Editing a minibinder against a bacterial DUF2786 domain-containing protein

Target sequence: MYRSHNQTQDRAQQALTNQAIDLVVAAAGKGWSPYDLLHVLGTASHPILFRAAPRIPARITSPALRKDWLMLAPPKRASISVPKTKLRAIVDQLAKLPLLRDTELLAGAPGTKSAGGGSKQEKIREKVANLLRKAESTPFEDEADALIAKAQSLQQRYRIDEVLDADQVDCLARRVYIHTPYVKHQATLLGVIAHHNGCATVLVHGKGLASVIGSATDTAHVAQLFDSLNRQCDWYMRSGNGAAEARRRGDTAAYRRSFLLAYAARIGELLDEANFEGLADAANEHSAENGNDAAGRELARRAIPALYDRQVKSEETRNRLFPHLSSMSLSASSWAGVNDGVNAAEKSCFSGDSRGLDGPREVAS

Starting binder, 79 residues: SNEKHRYEIVFYRPAYQVKTTVELLGIDADAVEVVEDLDPDGDPITVLTGPLTEEDLMLLLPFGHVPGDPRSARARRID

In silico complex, binder last:
Amino acid sequence: MYRSHNQTQDRAQQALTNQAIDLVVAAAGKGWSPYDLLHVLGTASHPILFRAAPRIPARITSPALRKDWLMLAPPKRASISVPKTKLRAIVDQLAKLPLLRDTELLAGAPGTKSAGGGSKQEKIREKVANLLRKAESTPFEDEADALIAKAQSLQQRYRIDEVLDADQVDCLARRVYIHTPYVKHQATLLGVIAHHNGCATVLVHGKGLASVIGSATDTAHVAQLFDSLNRQCDWYMRSGNGAAEARRRGDTAAYRRSFLLAYAARIGELLDEANFEGLADAANEHSAENGNDAAGRELARRAIPALYDRQVKSEETRNRLFPHLSSMSLSASSWAGVNDGVNAAEKSCFSGDSRGLDGPREVAS
Amino acid sequence: SNEKHRYEIVFYRPAYQVKTTVELLGIDADAVEVVEDLDPDGDPITVLTGPLTEEDLMLLLPFGHVPGDPRSARARRID
Repeated sequence: MYRSHNQTQDRAQQALTNQAIDLVVAAAGKGWSPYDLLHVLGTASHPILFRAAPRIPARITSPALRKDWLMLAPPKRASISVPKTKLRAIVDQLAKLPLLRDTELLAGAPGTKSAGGGSKQEKIREKVANLLRKAESTPFEDEADALIAKAQSLQQRYRIDEVLDADQVDCLARRVYIHTPYVKHQATLLGVIAHHNGCATVLVHGKGLASVIGSATDTAHVAQLFDSLNRQCDWYMRSGNGAAEARRRGDTAAYRRSFLLAYAARIGELLDEANFEGLADAANEHSAENGNDAAGRELARRAIPALYDRQVKSEETRNRLFPHLSSMSLSASSWAGVNDGVNAAEKSCFSGDSRGLDGPREVAS
Repeated sequence: SNEKHRYEIVFYRPAYQVKTTVELLGIDADAVEVVEDLDPDGDPITVLTGPLTEEDLMLLLPFGHVPGDPRSARARRID
């Protein structure tokens, strides 16, 4: 009786485990990496992902994802079992996973590997990383903003050289993780950064899986900048007197949502200004190198349309991959709709007048 | 054609960005007027008016593009 009852429970748990493993194999065929699944399902899923990895046929996954599955590390502390309640939740979430349509464009597809040692791109990325690290270290928001603007200006000058040097503009996709809560509001920051860097974005899963679509250089910069700025935003949002006052009033969630949108709007203005400085610097250097002002004007007349064409290509690629964007658009139209709201708020703010932005403030005019 | 016509272009961008872009593109800054204004809903805009070629328009309108935003720059002929 005792042993029969334990064997029945073990068989039920083993059946759930086998079901979860089968669903992970199916998810891999739908374009899910092990890291995407760890993000969406949580680290409790790691033992199941590790056990599923050998069962994923090469024919059902992309070359980039295949490498990720083969290189998946074993779970920490060799946890063997998942509690039955967590296992049921994992099975239920796995069963609902959609097809990820950006899979064939994922960064890391087979090709020339960047070694980092001789590339101008790698040198600029290292300079940007150093500036962002300094921005994260300073307690002074004005100094952080200046460092972010410098990082963006350096990147923009490199982007101008790149678009003038070649007519090859292959889009790829780079996945970016956004942690709960306030995924859609944090995604506004990602969309703003992408907008100022020739990329298009889509939120492909409500637990904060986003796809950034654009050139290899642009998508790498967007991911790098978002990772740093989202951390900085989170620090400012949680540590100020406004946060303490919101907690006392019991409106922390409303405060944080508004803070995230306002931060994204401020970053948009900052990046826009840095992009103009980068263009001006590139034009002036080109005139100096060629000993005439007409050279810099010719550079600007070529660069502005070329940068625009990159943005359009990224948007067209996103729309091709996700043709029903408005039906998923609580997530993806919240990118566009939230991005539109941010642009409207930003335009109000640059006049020094915010009376049209939020309803309550207009009562005072 | 290099023929100039008078245009009005409305930008949802700060005036300093429009002025800088005019200069960077080699458009005659003395021939155009760039002023801050409000749209009908009271949102801030920048209005560029003056004689422009079709080539000038093809350079200025991409600058005024805002992805996913219907408020991308638009030009109208006014002469």

The site on this DUF2786 protein was mostly helical. In the starting model, the binder's first helix lay against target Asp272, Glu273, Phe276 and Ala280 and reached Arg301 and Ile304. Its second helix covered target Phe276, Arg301, Pro305 and Tyr308, and the following loop met His195, Gln311 and Glu315. Nothing was measured in the lab: every structure and outcome came from computational prediction. Each candidate was built on the incumbent, the best design up to that point.

1. E55R/L59M/F63L changed three residues in the second helix. Glu55 had formed a salt bridge with target Arg301, Leu59 had rested on Arg301 and Pro305, and Phe63 on Phe276. The predicted change in binding was a large decrease, and the starting design stayed. No reliable pose emerged. Facing one arginine with another and removing an aromatic ring could both have hurt, but the edits could not be separated.

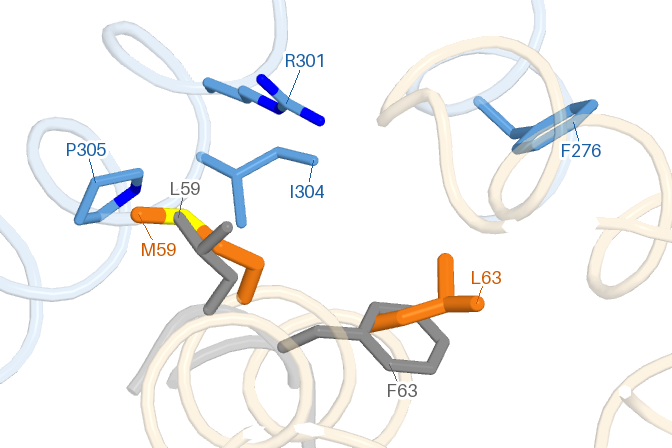
L59M and F63L near target Phe276, Arg301, Ile304 and Pro305, with old side chains gray, new ones orange and target residues blue. Throughout, dashed lines are the polar contacts of just the one model drawn; the discussion ignores those that don't recur across predictions.

2. T20E replaced a first-helix threonine that had no lasting target contact. The candidate was modelled as looser than the incumbent and was dropped. Glu20 lay on target Phe276, binder Leu24 moved from Ala280 to Ala300, and binder Pro67 lost Gln311. Although binder Asp56 gained a salt bridge to target Arg301, a carboxylate against an aromatic ring was probably a poor match.

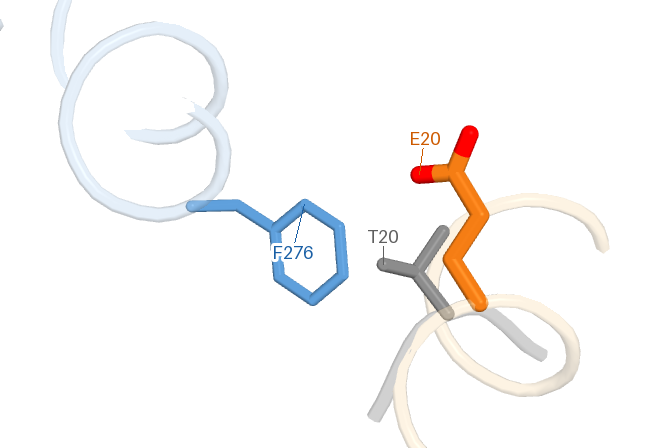
T20E beside target Phe276.

3. L25K/D56I/P62V involved both helices. Leu25 had packed against target Arg301 and Ile304, with a backbone hydrogen bond to Arg301. Asp56 had only grazed Arg301, and Pro62 had leaned on Tyr308. With these edits, binding was expected to be badly compromised, and none was kept. The binder could not be placed with confidence. Adding a positive charge and removing an acid near Arg301 was a plausible cause, though unproven.

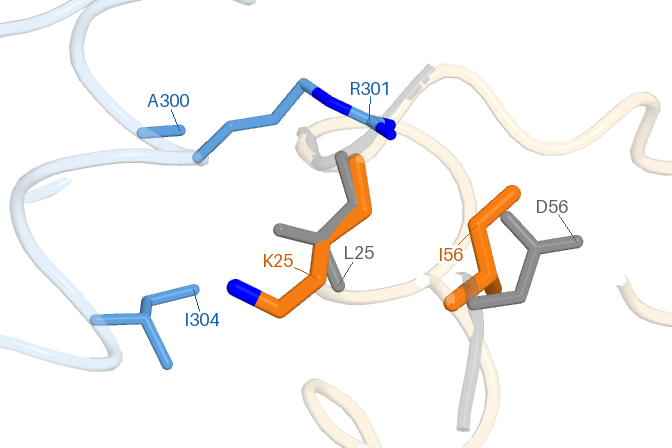
L25K and D56I laid onto the earlier pose, near target Ala300, Arg301 and Ile304.

4. E23R reversed the charge of a first-helix residue with no consistent target partner. In this binder, it was predicted to leave binding about the same, so the incumbent stood. The pose shifted, but Arg23 found no partner either, which probably explained why the charge mattered little.

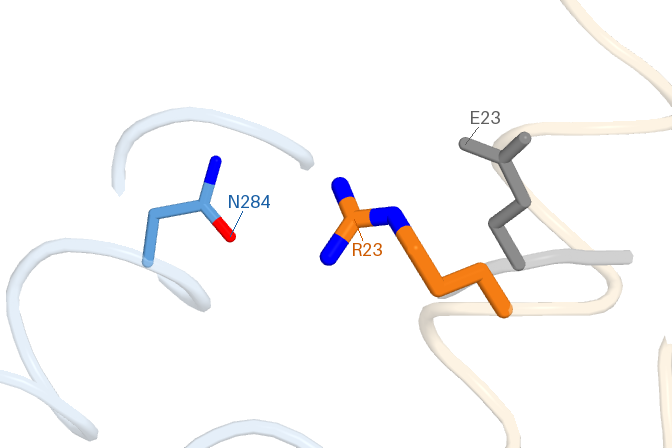
E23R near target Asn284.

5. L24Q/P67T/D69G altered the first helix and the loop after the second. Leu24 had sat on target Ala280, Pro67 had touched His195, Gln311 and Glu315, and Asp69 had held no regular contact. The computed effect was a decrease in binding, and the edits were discarded. In a shifted pose, Gln24 still met Ala280, Thr67 kept only Glu315, now with a hydrogen bond, and Gly69 remained unengaged. Reduced packing or a floppier loop may have been responsible.

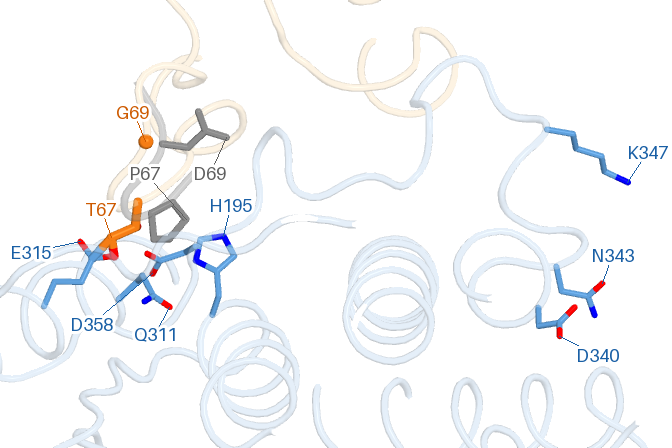
P67T and D69G, with target residues including His195, Gln311 and Glu315.

6. R13T/E36D/P62Q touched a loop, a strand and the second helix. Arg13 had formed a salt bridge with target Asp272, Glu36 had made no stable contact, and Pro62 had rested on Tyr308. The candidate was predicted to be much tighter and became the incumbent. Neither Thr13 nor Asp36 engaged the target, while Gln62 spanned Pro305 and Tyr308. Binder Asp56 gained a salt bridge to target Arg301, and binder Phe63 reached Ile304. Removing a helical proline may have let the helix seat better, but no edit could be credited alone.

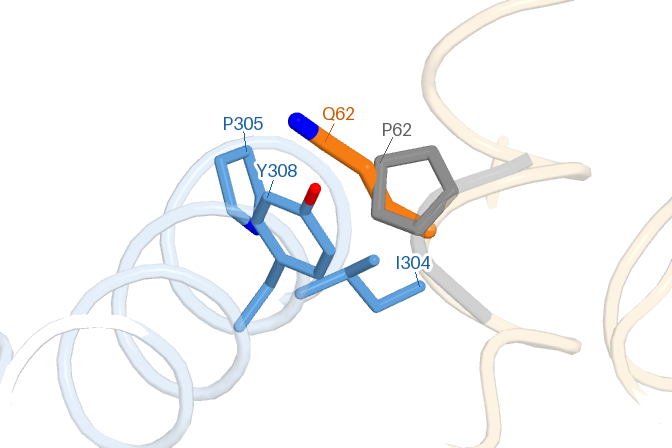
P62Q beside target Ile304, Pro305 and Tyr308.

7. G26A added a methyl group just after the first helix, where glycine had brushed target Arg297. Binding was expected to be compromised, and Gly26 was retained. Ala26 packed against Arg297, but binder Val66 lost touch with target His195. Glycines ending helices often adopt backbone angles that alanine tolerates poorly, which may have outweighed the new contact.

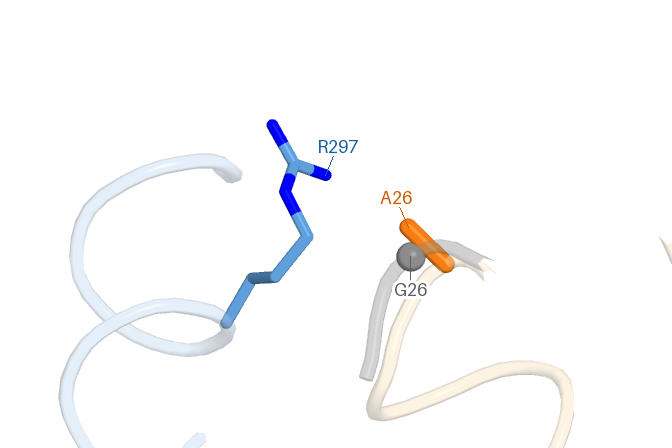
G26A beside target Arg297.

8. R6E reversed a charge on the first strand, where arginine had no persistent target contact. The edit did not appreciably alter predicted binding and was not adopted. Glu6 was equally unengaged, presumably too distant to matter.

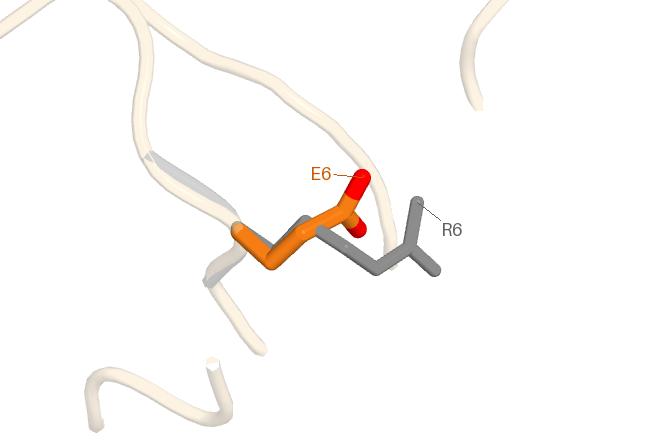
R6E, with the old binder laid onto the new pose and no target residue close enough to draw.

9. Q62M replaced the glutamine lying across target Pro305 and Tyr308. The model indicated essentially no change in binding, so Gln62 stayed. Methionine covered the same residues, suggesting that the amide was not essential and that extra hydrophobicity bought little.

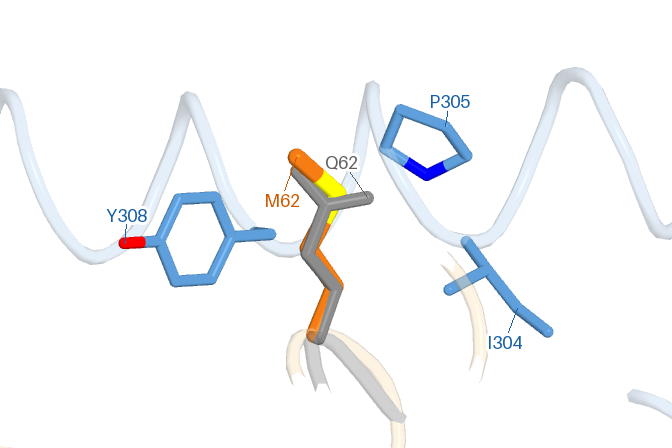
Q62M beside target Ile304, Pro305 and Tyr308.

10. P67F put an aromatic ring in place of the loop proline that had touched target His195, Gln311 and Glu315. The candidate was computed to be tighter and took over as incumbent. Phe67 settled on a different patch, formed by target Asn275, Phe276, Leu279 and Leu307. Binder Val66 left His195 for Leu307 and Tyr308, and binder His65 gained a hydrogen bond to Glu315. Covering this largely hydrophobic patch probably drove the gain, which here belonged to a single edit.

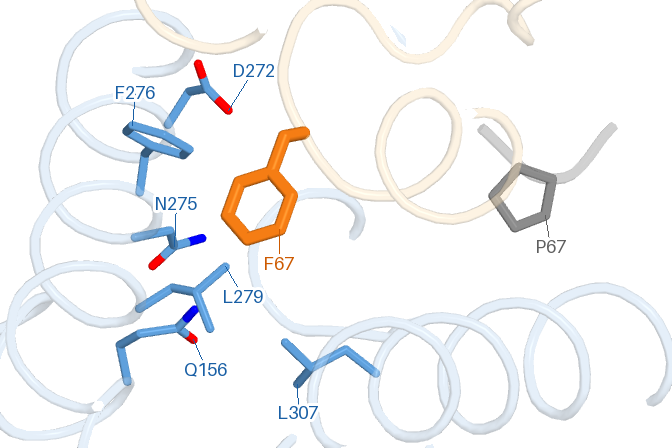
P67F, with the old binder laid onto the new pose, among target residues including Asn275, Phe276, Leu279 and Leu307.

11. D41S/Q62E/R71Q changed two loops and the second helix. Asp41 had formed a salt bridge with target Arg355, Gln62 had covered Pro305 and Tyr308, and Arg71 had skimmed Arg355 and Gly356. Binding was expected to be largely untouched, and the incumbent remained. Ser41 lost the bridge, Glu62 kept both contacts, Gln71 just reached target Trp335, and binder His65 picked up Gln311. The bridge seemed dispensable, unless the other edits offset its loss.

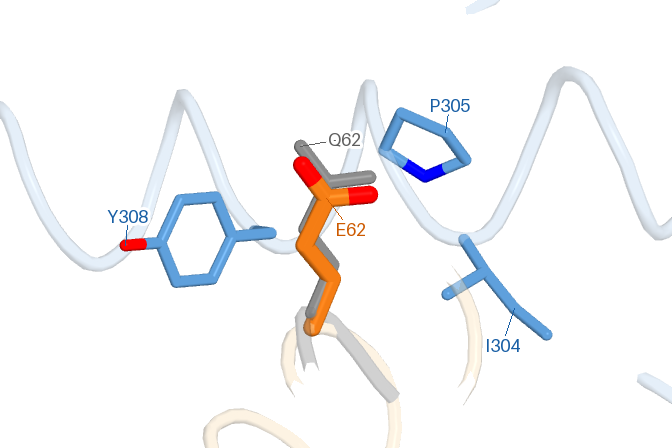
Q62E beside target Ile304, Pro305 and Tyr308.

12. L24M substituted a more flexible side chain for the leucine on target Ala280. In this binder, it made no real difference to predicted binding and was left out. Met24 spread over target Phe276, Leu279, Ala280, Ala283 and Ala300. The contacts did not explain why this wider coverage brought no benefit.

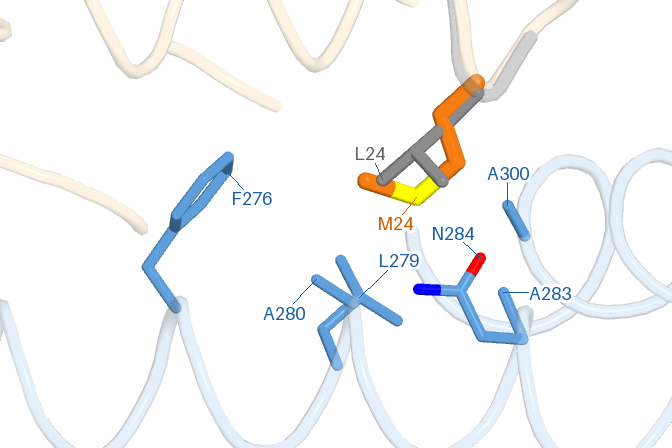
L24M among target Phe276, Leu279, Ala280, Ala283, Asn284 and Ala300.

13. L24I put a beta-branched isomer in place of the same leucine on target Ala280. Computed binding again showed no clear change, and Leu24 stayed. Ile24 also rested on Ala280, so this spot apparently did not demand a precise shape.

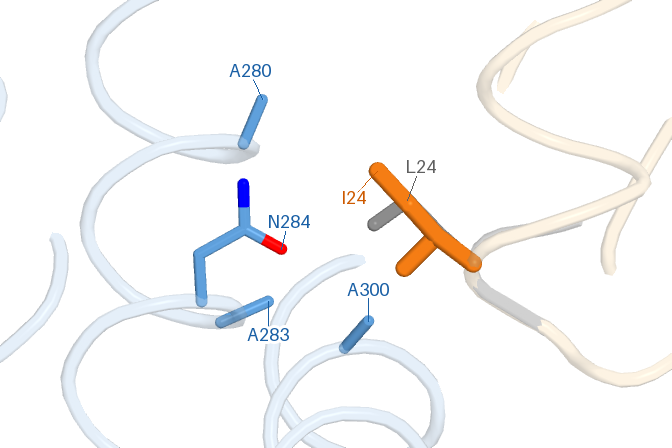
L24I near target Ala280, Ala283, Asn284 and Ala300.

14. Q17H/L25E/L59I altered both helices. Gln17 had hydrogen-bonded to target Asp272 and lain on Phe276. Leu25 had contacted Ala300, Arg301 and Ile304, and Leu59 had covered Arg301 and Pro305. The candidate was predicted to be looser than the incumbent and was set aside. His17 switched its hydrogen bond to target Glu273, which binder Tyr16 also engaged. Glu25 gained a salt bridge to Arg301 but lost Ile304, and Ile59 lost Pro305. Binder Asp69 and Pro70 also left target Gly356 and Asp358. The new polar contacts may have failed to repay the lost packing, though no single edit could be blamed.

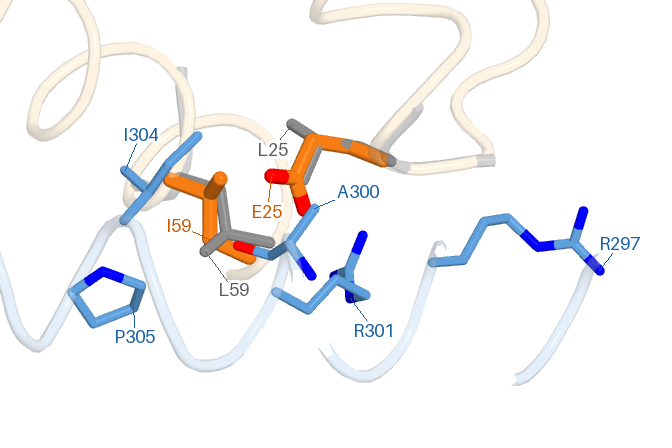
L25E and L59I near target Arg297, Ala300, Arg301, Ile304 and Pro305.

15. D41E lengthened the loop acid that had paired with target Arg355. Modelled binding was essentially unaffected, so Asp41 was kept. Glu41 made the same salt bridge, probably because two loop side chains could easily absorb an extra methylene.

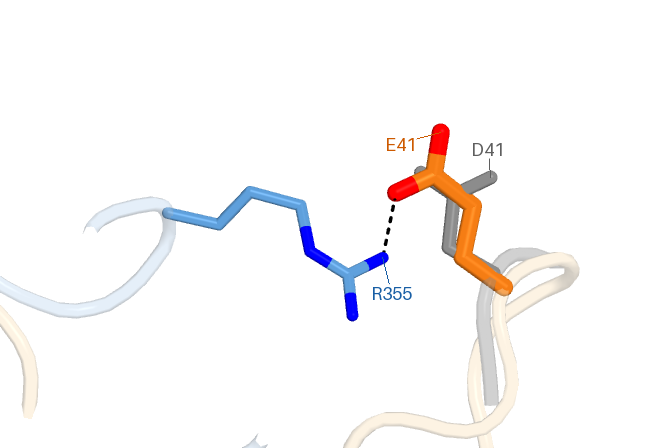
D41E beside target Arg355.

16. L24R introduced a charge where leucine had rested on target Ala280. The edit did not noticeably alter predicted binding, and the incumbent held. Arg24 touched Ala280 and Ala300, perhaps packing through its aliphatic stem while its charge stayed in solvent.

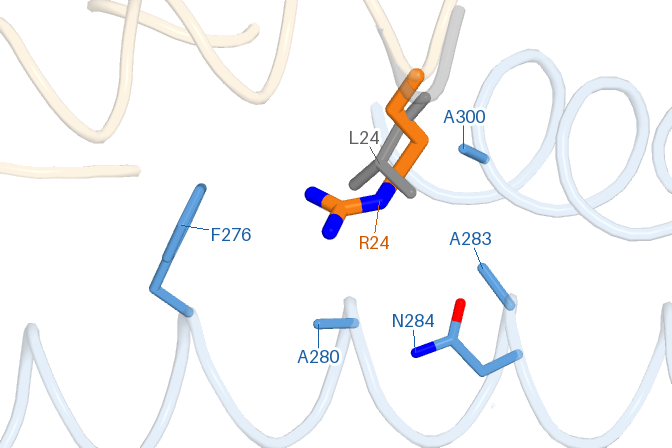
L24R near target Phe276, Ala280, Ala283, Asn284 and Ala300.

The best design overall was candidate 10, carrying R13T/E36D/P62Q/P67F. It was predicted to bind far better than the start, with a confidently modelled interface.

Final binder: SNEKHRYEIVFYTPAYQVKTTVELLGIDADAVEVVDDLDPDGDPITVLTGPLTEEDLMLLLQFGHVFGDPRSARARRID

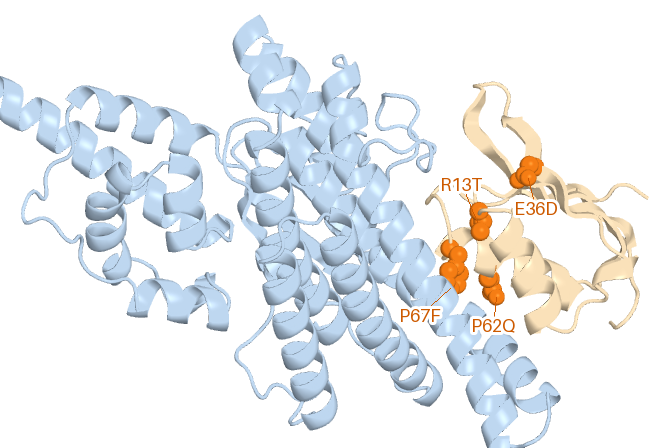
The whole final complex, with the target pale blue, the binder pale orange and side chains that differ from the start as orange spheres.

The predictions favored covering the target's hydrophobic surface around Phe276, Leu279, Ile304 and Leu307. The clearest case was an aromatic side chain at binder position 67, supported by Phe63 and Val66. Binder Gln17 and Thr20 also lay on Phe276, with Gln17 hydrogen-bonded to Asp272. Around target Arg301, the favored arrangement was leucines at binder positions 25 and 59 and acids at 55 and 56, although these were only ever edited in combination. At position 62, glutamine, methionine and glutamate all lay across target Pro305 and Tyr308 with similar predicted results.

Binder positions 6, 23, 24 and 41 appeared tolerant, and the salt bridge from Arg13 was not needed. The predictions argued against glutamate at position 20 and alanine in place of Gly26. More tentatively, they disfavored positive charge beside target Arg301 and trading hydrophobic packing there for new polar contacts.